# Substitutions at a nanobody's interface with a bacterial acyl-CoA thioesterase

Our target was a bacterial acyl-CoA thioesterase: MTNEQMLAFSNQDRFAAHCGCELIEACNGKAKTRMVVKKEHLNGAGVVHGGAIFTLADFAFAMASNSHGNLALAINVTVSFMTAVKTGVLTAEVNEISRNHKLAAYVMRVTGEKGDLVASLQGTVYRKKDQLPLNSAVPTD

Our starting binder was a nanobody of 114 residues: QVQLVETGGGLVQPGGSLRLSCTASGFTGIIGRETWYRQAPGKQRELVAVIYSSSGSTNYTDSVRGRFTISRDNTKNMVYLQMNSLKPEDTAVYYCNVGGSDSWGQGTQVTVSS

Predicted starting complex, target first:
Amino acid sequence: MTNEQMLAFSNQDRFAAHCGCELIEACNGKAKTRMVVKKEHLNGAGVVHGGAIFTLADFAFAMASNSHGNLALAINVTVSFMTAVKTGVLTAEVNEISRNHKLAAYVMRVTGEKGDLVASLQGTVYRKKDQLPLNSAVPTD
Amino acid sequence: QVQLVETGGGLVQPGGSLRLSCTASGFTGIIGRETWYRQAPGKQRELVAVIYSSSGSTNYTDSVRGRFTISRDNTKNMVYLQMNSLKPEDTAVYYCNVGGSDSWGQGTQVTVSS
């Protein structure tokens, strides 16, 4: 898929947008995303919510797994949270480790500004023959 | 309730410039990104530009890269699209969108014609 197509697809993810996730790059089973930590990301202990970290990584995972043009649907994701974070910028990187006609597997890492590991993830997708839905609905009038 | 108002469209000759503005109200929570789309007659709506609220990073479709600039004024809560070197193929209704909202304004018409 082209960079323009990946950008358009990324813009359809409303939950990632709500959480402040940004697409840096996505192509050929790889993706990189970023999130600037805001107070709304913090849990009751004053550190970044595990759900926010997961959402950032999941956004990168979706971009990477759909970068081949087929619709890819997540089957499972496993996450381990390594380091608590309060501020700064979090970066998620996703790499494809295996792909066939039906399944693909990915590893994901979330790092802080200093490159420290914040979370480690692995996930798999089911690959459909259907193409990505890239167009928004048009106004009838 | 999210409401969007686009302004600044008009008729301009090829090579001309326009600046579009977008005001948005009724939001709660994080606004992670703001986007300009356009729709030409008989075509589907297409992405033009995106700005990410937290970092100020921007991205563009290839057809407008280097000619259009998306920007934001945080003090006025306004988003702009500066359009330079306009071409007839830029003729469309331009819409802004916040956070991937289902809410759309009426848009603003841009017509590039000699």

Let's begin with the site, numbering sequentially along each chain rather than by an antibody scheme. The target offered helical residues such as L7, N11, R14, A17 and H18, a strand surface carrying E22, L23, R34 and V36, and a patch around E40 and H41. The nanobody met them with its three CDR loops and part of its framework.

Every structure and outcome here was computed, and none was confirmed by experiment. A script made each mutant from the best design so far, which I'll call the incumbent.

## CDR1 and CDR3 against the helical surface

The binder bearing R33K was predicted to underperform the starting design by a wide margin. In CDR1, R33 had lain against target N11 and A17, hydrogen bonding to the backbone and side chain of N11. Lysine keeps the charge but has fewer hydrogen-bond donors, which may have mattered here, though the mutant could not be placed reliably enough to tell.

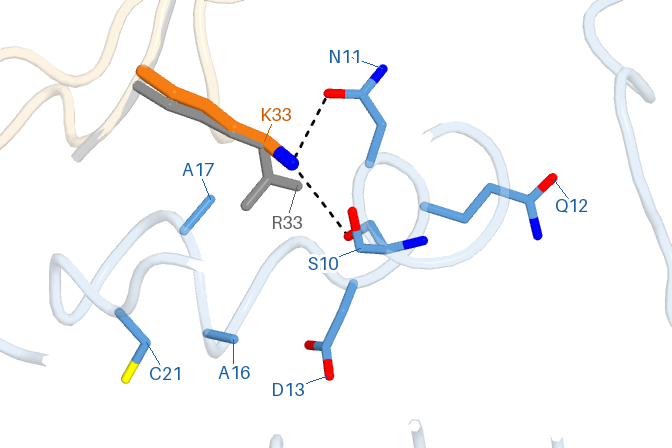
R33K near target S10, N11 and A17, with the old side chain in gray, the new one in orange and target residues in blue. Each close-up shows one of several predicted models, with close polar atoms joined by dashes; a bond that most other predictions lack is treated as absent in the text.

The G100A variant was expected to bind more strongly. This CDR3 position kept its backbone hydrogen bond to target R14, and the new methyl group rested against the same arginine. Binder I30 also picked up target K38. A little extra packing, at no cost to the hydrogen bond, plausibly explained the gain, and G100A was carried forward.

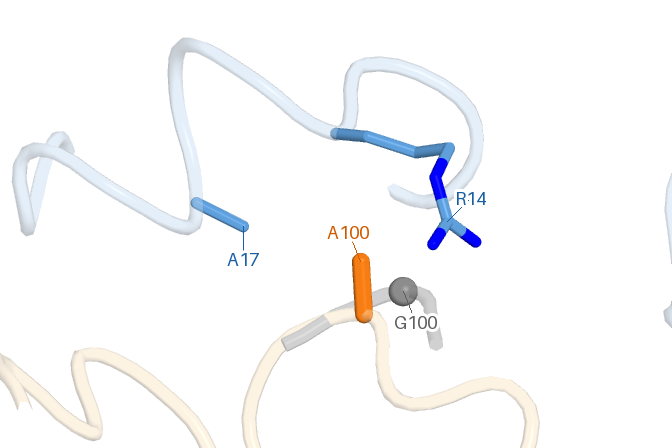
G100A beside target R14 and A17.

For R33K/G99N/S101G, predicted affinity improved over the incumbent. Binder K33 preserved the hydrogen bonds to target N11, added bonding to the backbone of S10 and lay against A17. Where binder G99 had only grazed target A17, N99 nestled against A17 and H18 and hydrogen bonded to the histidine. Binder S101 had lacked a stable contact, and G101 just brushed target R14.

All three substitutions were kept, and this comparison could not divide the credit. Notice, though, that R33K, so costly before, was accommodated alongside a changed CDR3.

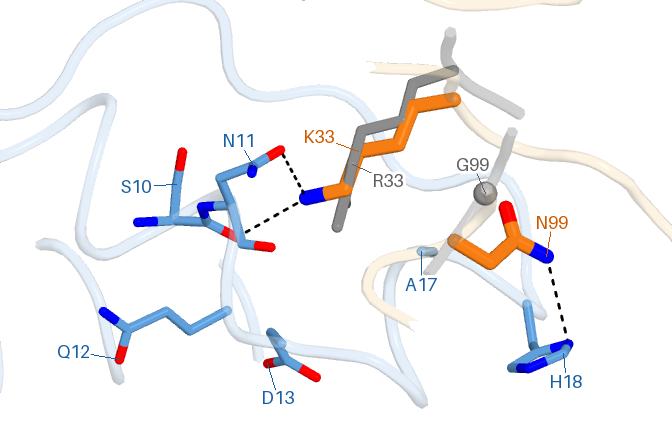
R33K/G99N with target S10, N11, A17 and H18.

## Contacts across the three loops

Our model estimated that I30S/S55G/N59L sharply diminished binding. Binder I30 had packed against target C19, K38, E40 and H41, and the small serine held none of them. Binder G55 kept only the backbone hydrogen bond to target E22, while L59 retained target L7 and added L23. Hydrogen bonds appeared elsewhere, but binder F27 and N99 lost their packing against target H18. The losses apparently outweighed the gains, although no single substitution could be blamed.

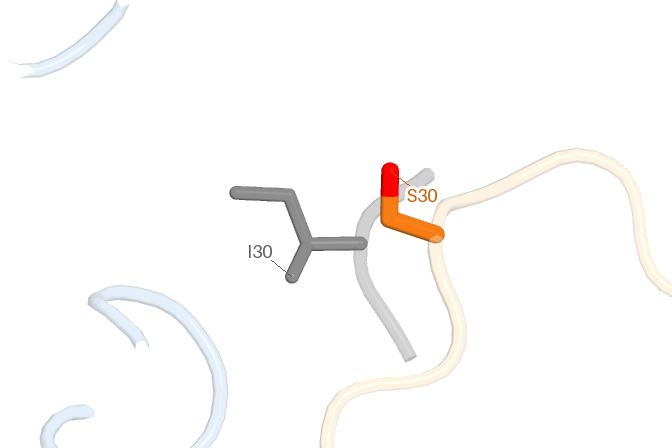
I30S, with the old binder laid onto the new pose and no target residue near enough to draw.

The binder with K33A/N99L/D102E was expected to bind far less avidly than the incumbent. It had no trustworthy pose, so consider the chemistry. A33 and L99 lacked the groups that had hydrogen bonded to target N11 and H18, and E102 lengthened the side chain that had formed a salt bridge with target R14. Any of these could have contributed.

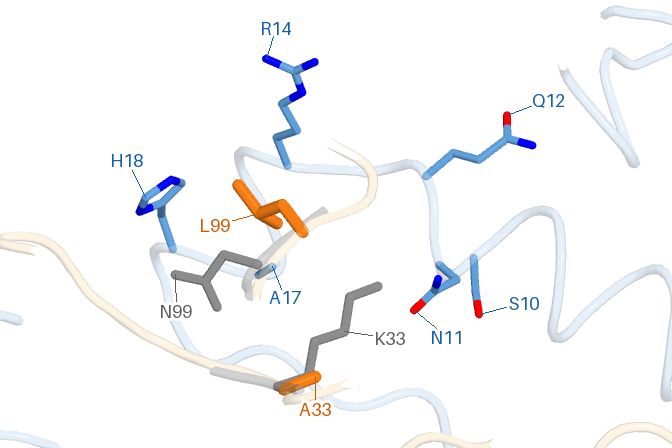
K33A/N99L laid onto the earlier design's pose, near target N11, R14, A17 and H18.

With N99G alone, the binder fell far behind the incumbent in the prediction and could no longer be placed with confidence. This reversion removed the side chain that had met target A17 and H18. It isolated one member of the earlier triple substitution: with K33 and G101 present, the binder appeared to depend on N99.

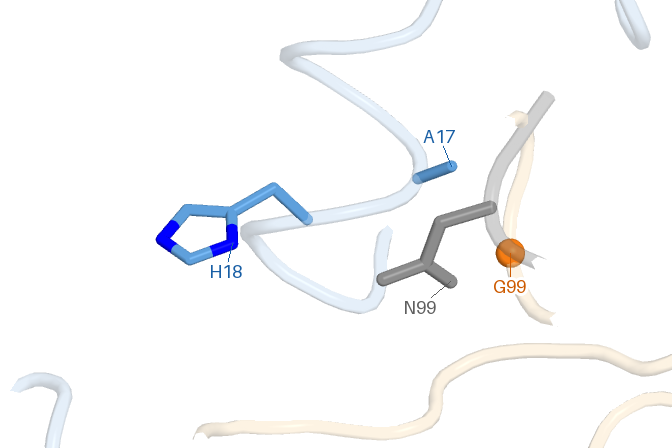
N99G beside target A17 and H18.

The I30K variant was predicted to bind much less strongly. The lysine formed a salt bridge with target E40, but gave up isoleucine's packing across C19, K38, E40 and H41. Despite new contacts elsewhere, binder F27 and N99 also stopped packing against target H18. An exposed ion pair competes with water, and it was probably a poor trade for a well-fitted hydrophobic side chain.

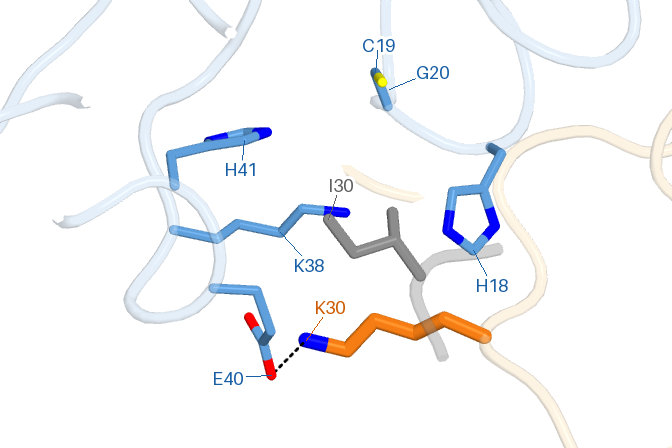
I30K among target C19, K38, E40 and H41.

## CDR2 and the target's strands

For T58A, computed affinity rose above the incumbent's. Neither threonine nor alanine made a lasting contact with the target, but binder Y52 gained packing against target L23. Perhaps the loop settled differently; the contacts offered no direct explanation. T58A joined the incumbent.

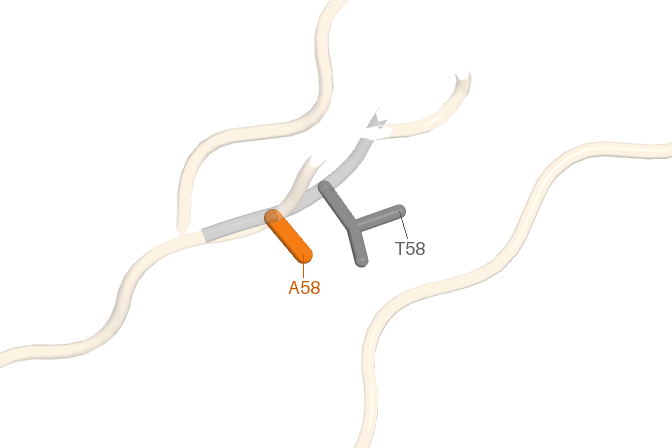
T58A, with no target residue close enough to be drawn.

Our model estimated that S55V greatly weakened binding. Binder S55 had hydrogen bonded to target E22 through both backbone and hydroxyl, whereas valine only skimmed E22, R34 and V36. Binder Y52 also lost its hold on target L23, and binder L47 its packing against target N11. A branched, nonpolar side chain seemed ill suited to a position beside a carboxylate.

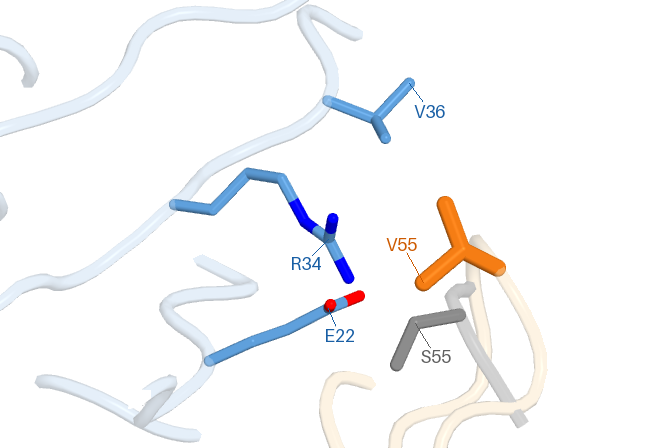
S55V facing target E22, R34 and V36.

The binder with Y52S was predicted to bind much less avidly than the incumbent. Tyrosine had lain across target E22 and L23 and hydrogen bonded to the L23 backbone. Serine touched and hydrogen bonded to E22 but no longer reached L23, and the backbones of binder S54 and S55 let go of target E22. A hydroxyl on a short side chain was apparently no replacement for the ring and its reach.

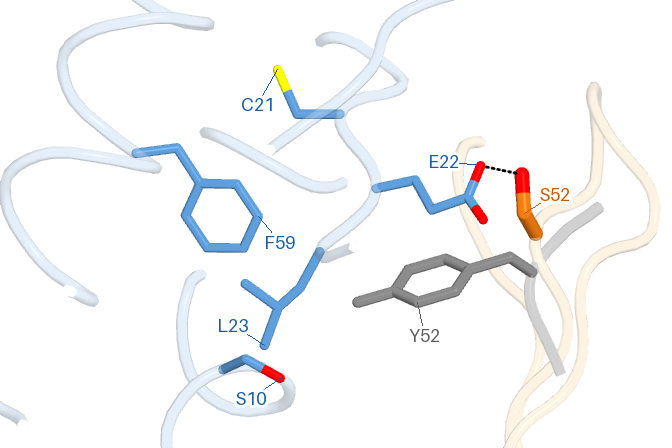
Y52S near target C21, E22 and L23.

The binder bearing S55Y was modelled as far weaker than the incumbent. The ring found packing against target R34 and V36, and binder S57 bonded to target E22, but position 55 lost its own hydrogen bonds to that glutamate. As with valine, binder Y52 came away from target L23. Both results suggested that a small polar residue here helped seat the loop.

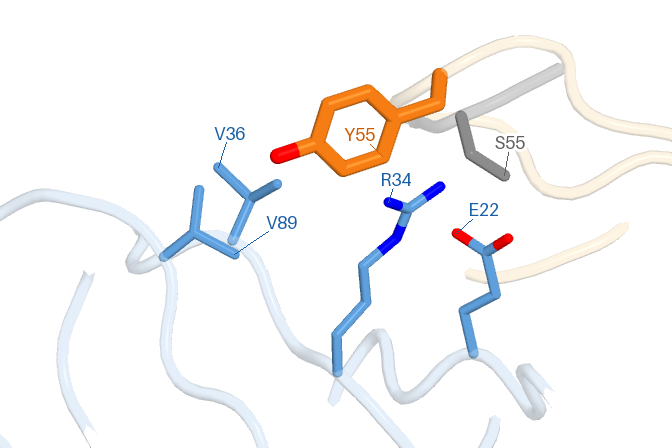
S55Y with target E22, R34, V36 and V89.

The Y52L variant was expected to bind far less strongly, and no reliable arrangement of the complex emerged. Leucine is hydrophobic, but it has neither the flat ring nor the hydroxyl that had engaged target E22 and L23. Hydrophobicity alone seemed insufficient.

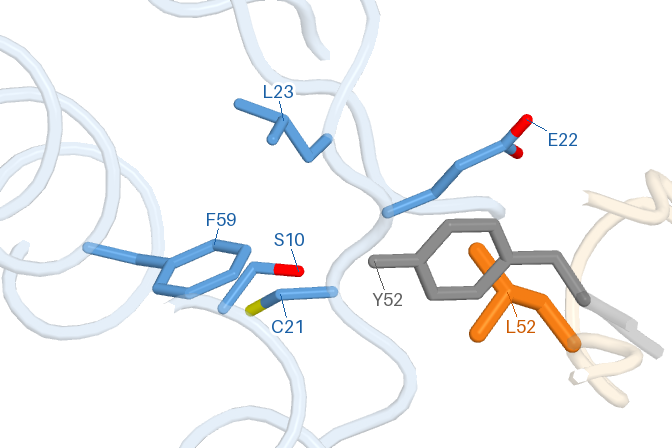
Y52L near target C21, E22 and L23.

For Y52G, predicted affinity declined from the incumbent's. Glycine barely reached target E22, and tyrosine's contacts with L23 were gone, as was the hydrogen bond from binder T35 to target N11. Why was the penalty smaller than for serine or leucine? Binder S53 gained a backbone hydrogen bond to target E22, and binder S55 met target R34, so a more flexible loop may have partly compensated.

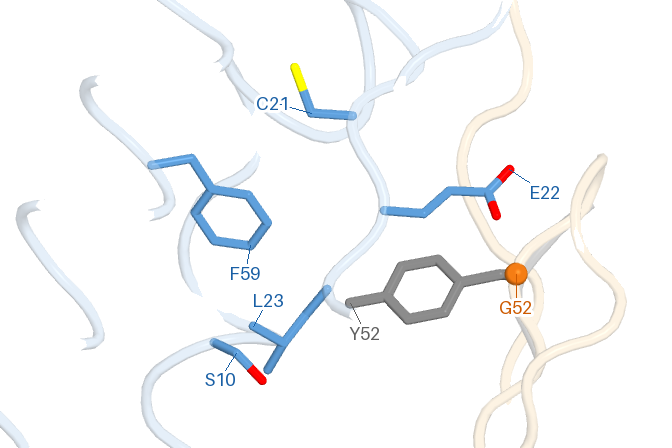
Y52G near target C21, E22 and L23.

## Around target A17, H18 and E22

Our model estimated that G32A severely diminished binding. In CDR1, G32 had made a backbone-to-backbone hydrogen bond with target A17. Such a close approach may leave no room for a methyl group, or may need a backbone shape that favors glycine. Without a dependable pose for the mutant, both remained inferences.

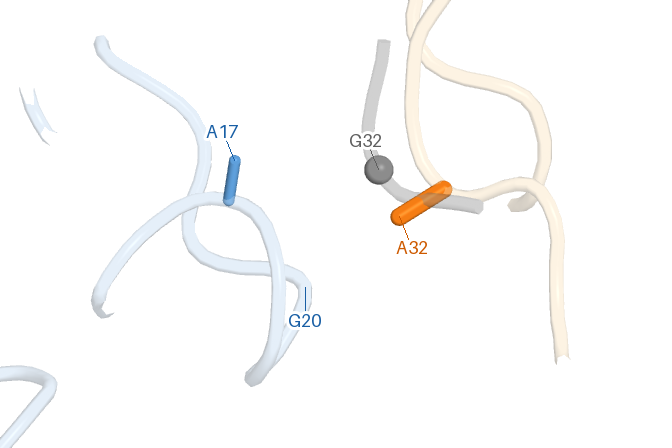
G32A beside target A17 and G20.

The binder with Y52F/S54G/N99G was expected to bind far less avidly than the incumbent, and its placement was uncertain. It lacked the tyrosine hydroxyl that had bonded to target L23, the serine side chain that had met target R34 and V36, and the asparagine at target H18. Since N99G had been very costly alone, we learned little about the other two substitutions.

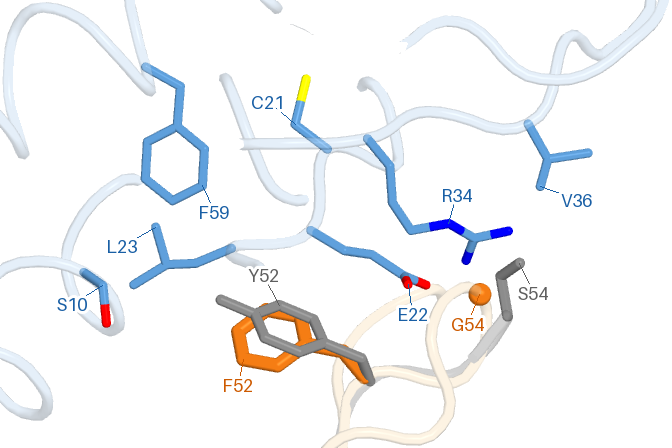
Y52F/S54G laid onto the earlier design's pose, with target E22, L23, R34 and V36.

The binder bearing G32L was predicted to underperform the incumbent badly. Like the alanine mutant, it found no convincing pose. That fitted the idea that the backbone contact with target A17 left little tolerance for a side chain, small or large.

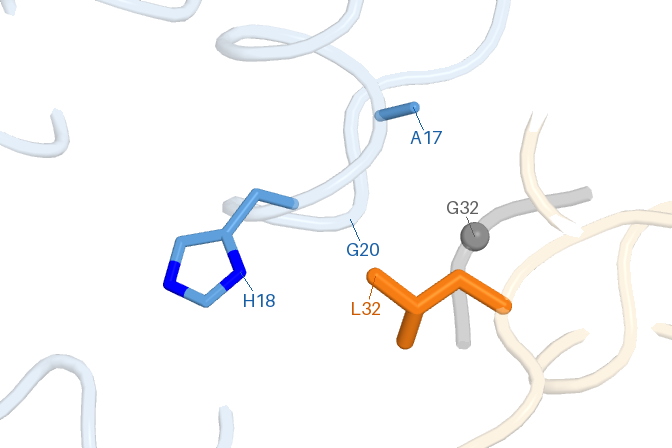
G32L beside target A17, H18 and G20.

The N99M variant was computed to bind much less strongly, again without a well-defined complex. Methionine offered nonpolar bulk to target A17 and H18, but lacked the amide that had hydrogen bonded to the histidine. Together with N99G, this suggested that asparagine's particular size and polarity mattered.

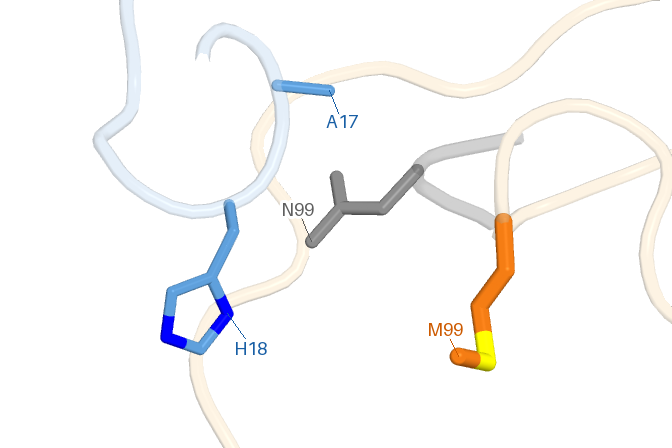
N99M beside target A17 and H18.

## The whole interface

The best design carried R33K/T58A/G99N/G100A/S101G. It was predicted to bind far better than the start, with a confidently modelled interface.

Its sequence was: QVQLVETGGGLVQPGGSLRLSCTASGFTGIIGKETWYRQAPGKQRELVAVIYSSSGSANYTDSVRGRFTISRDNTKNMVYLQMNSLKPEDTAVYYCNVNAGDSWGQGTQVTVSS

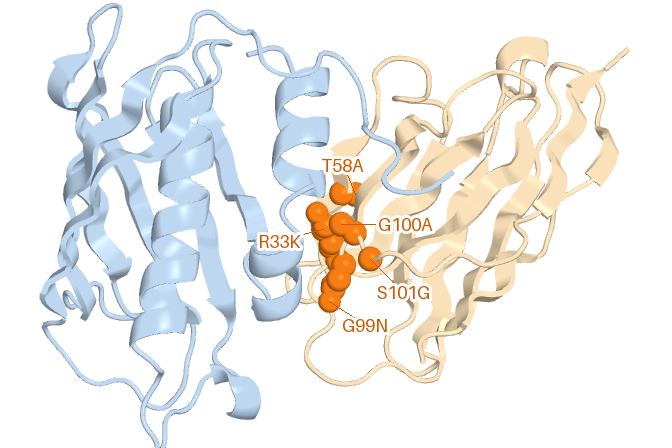
The final complex, with the target in pale blue, the binder in pale orange and side chains that differ from the start as orange spheres.

So what did this target want? Along the helical surface, the predictions favored asparagine at binder position 99 for target H18, alanine at 100 for target R14, and glycine at 32 for the backbone of target A17. Binder K33 served target N11 in the company of the changed CDR3. Binder D102 paired with target R14, and binder L47, V50 and N59 covered target L7, though none of these four was tested alone.

On the strands, the predictions favored tyrosine at binder position 52 to reach target L23, serine at 55 to bond with target E22, and alanine at 58, away from direct contact. Near target E40 and H41, they favored a hydrophobic isoleucine at binder position 30.

The changes to avoid in the binder, by these predictions, were adding a side chain at 32, removing the ring at 52, replacing the compact polar residues at 55 and 99, and trading the packing at 30 for a salt bridge.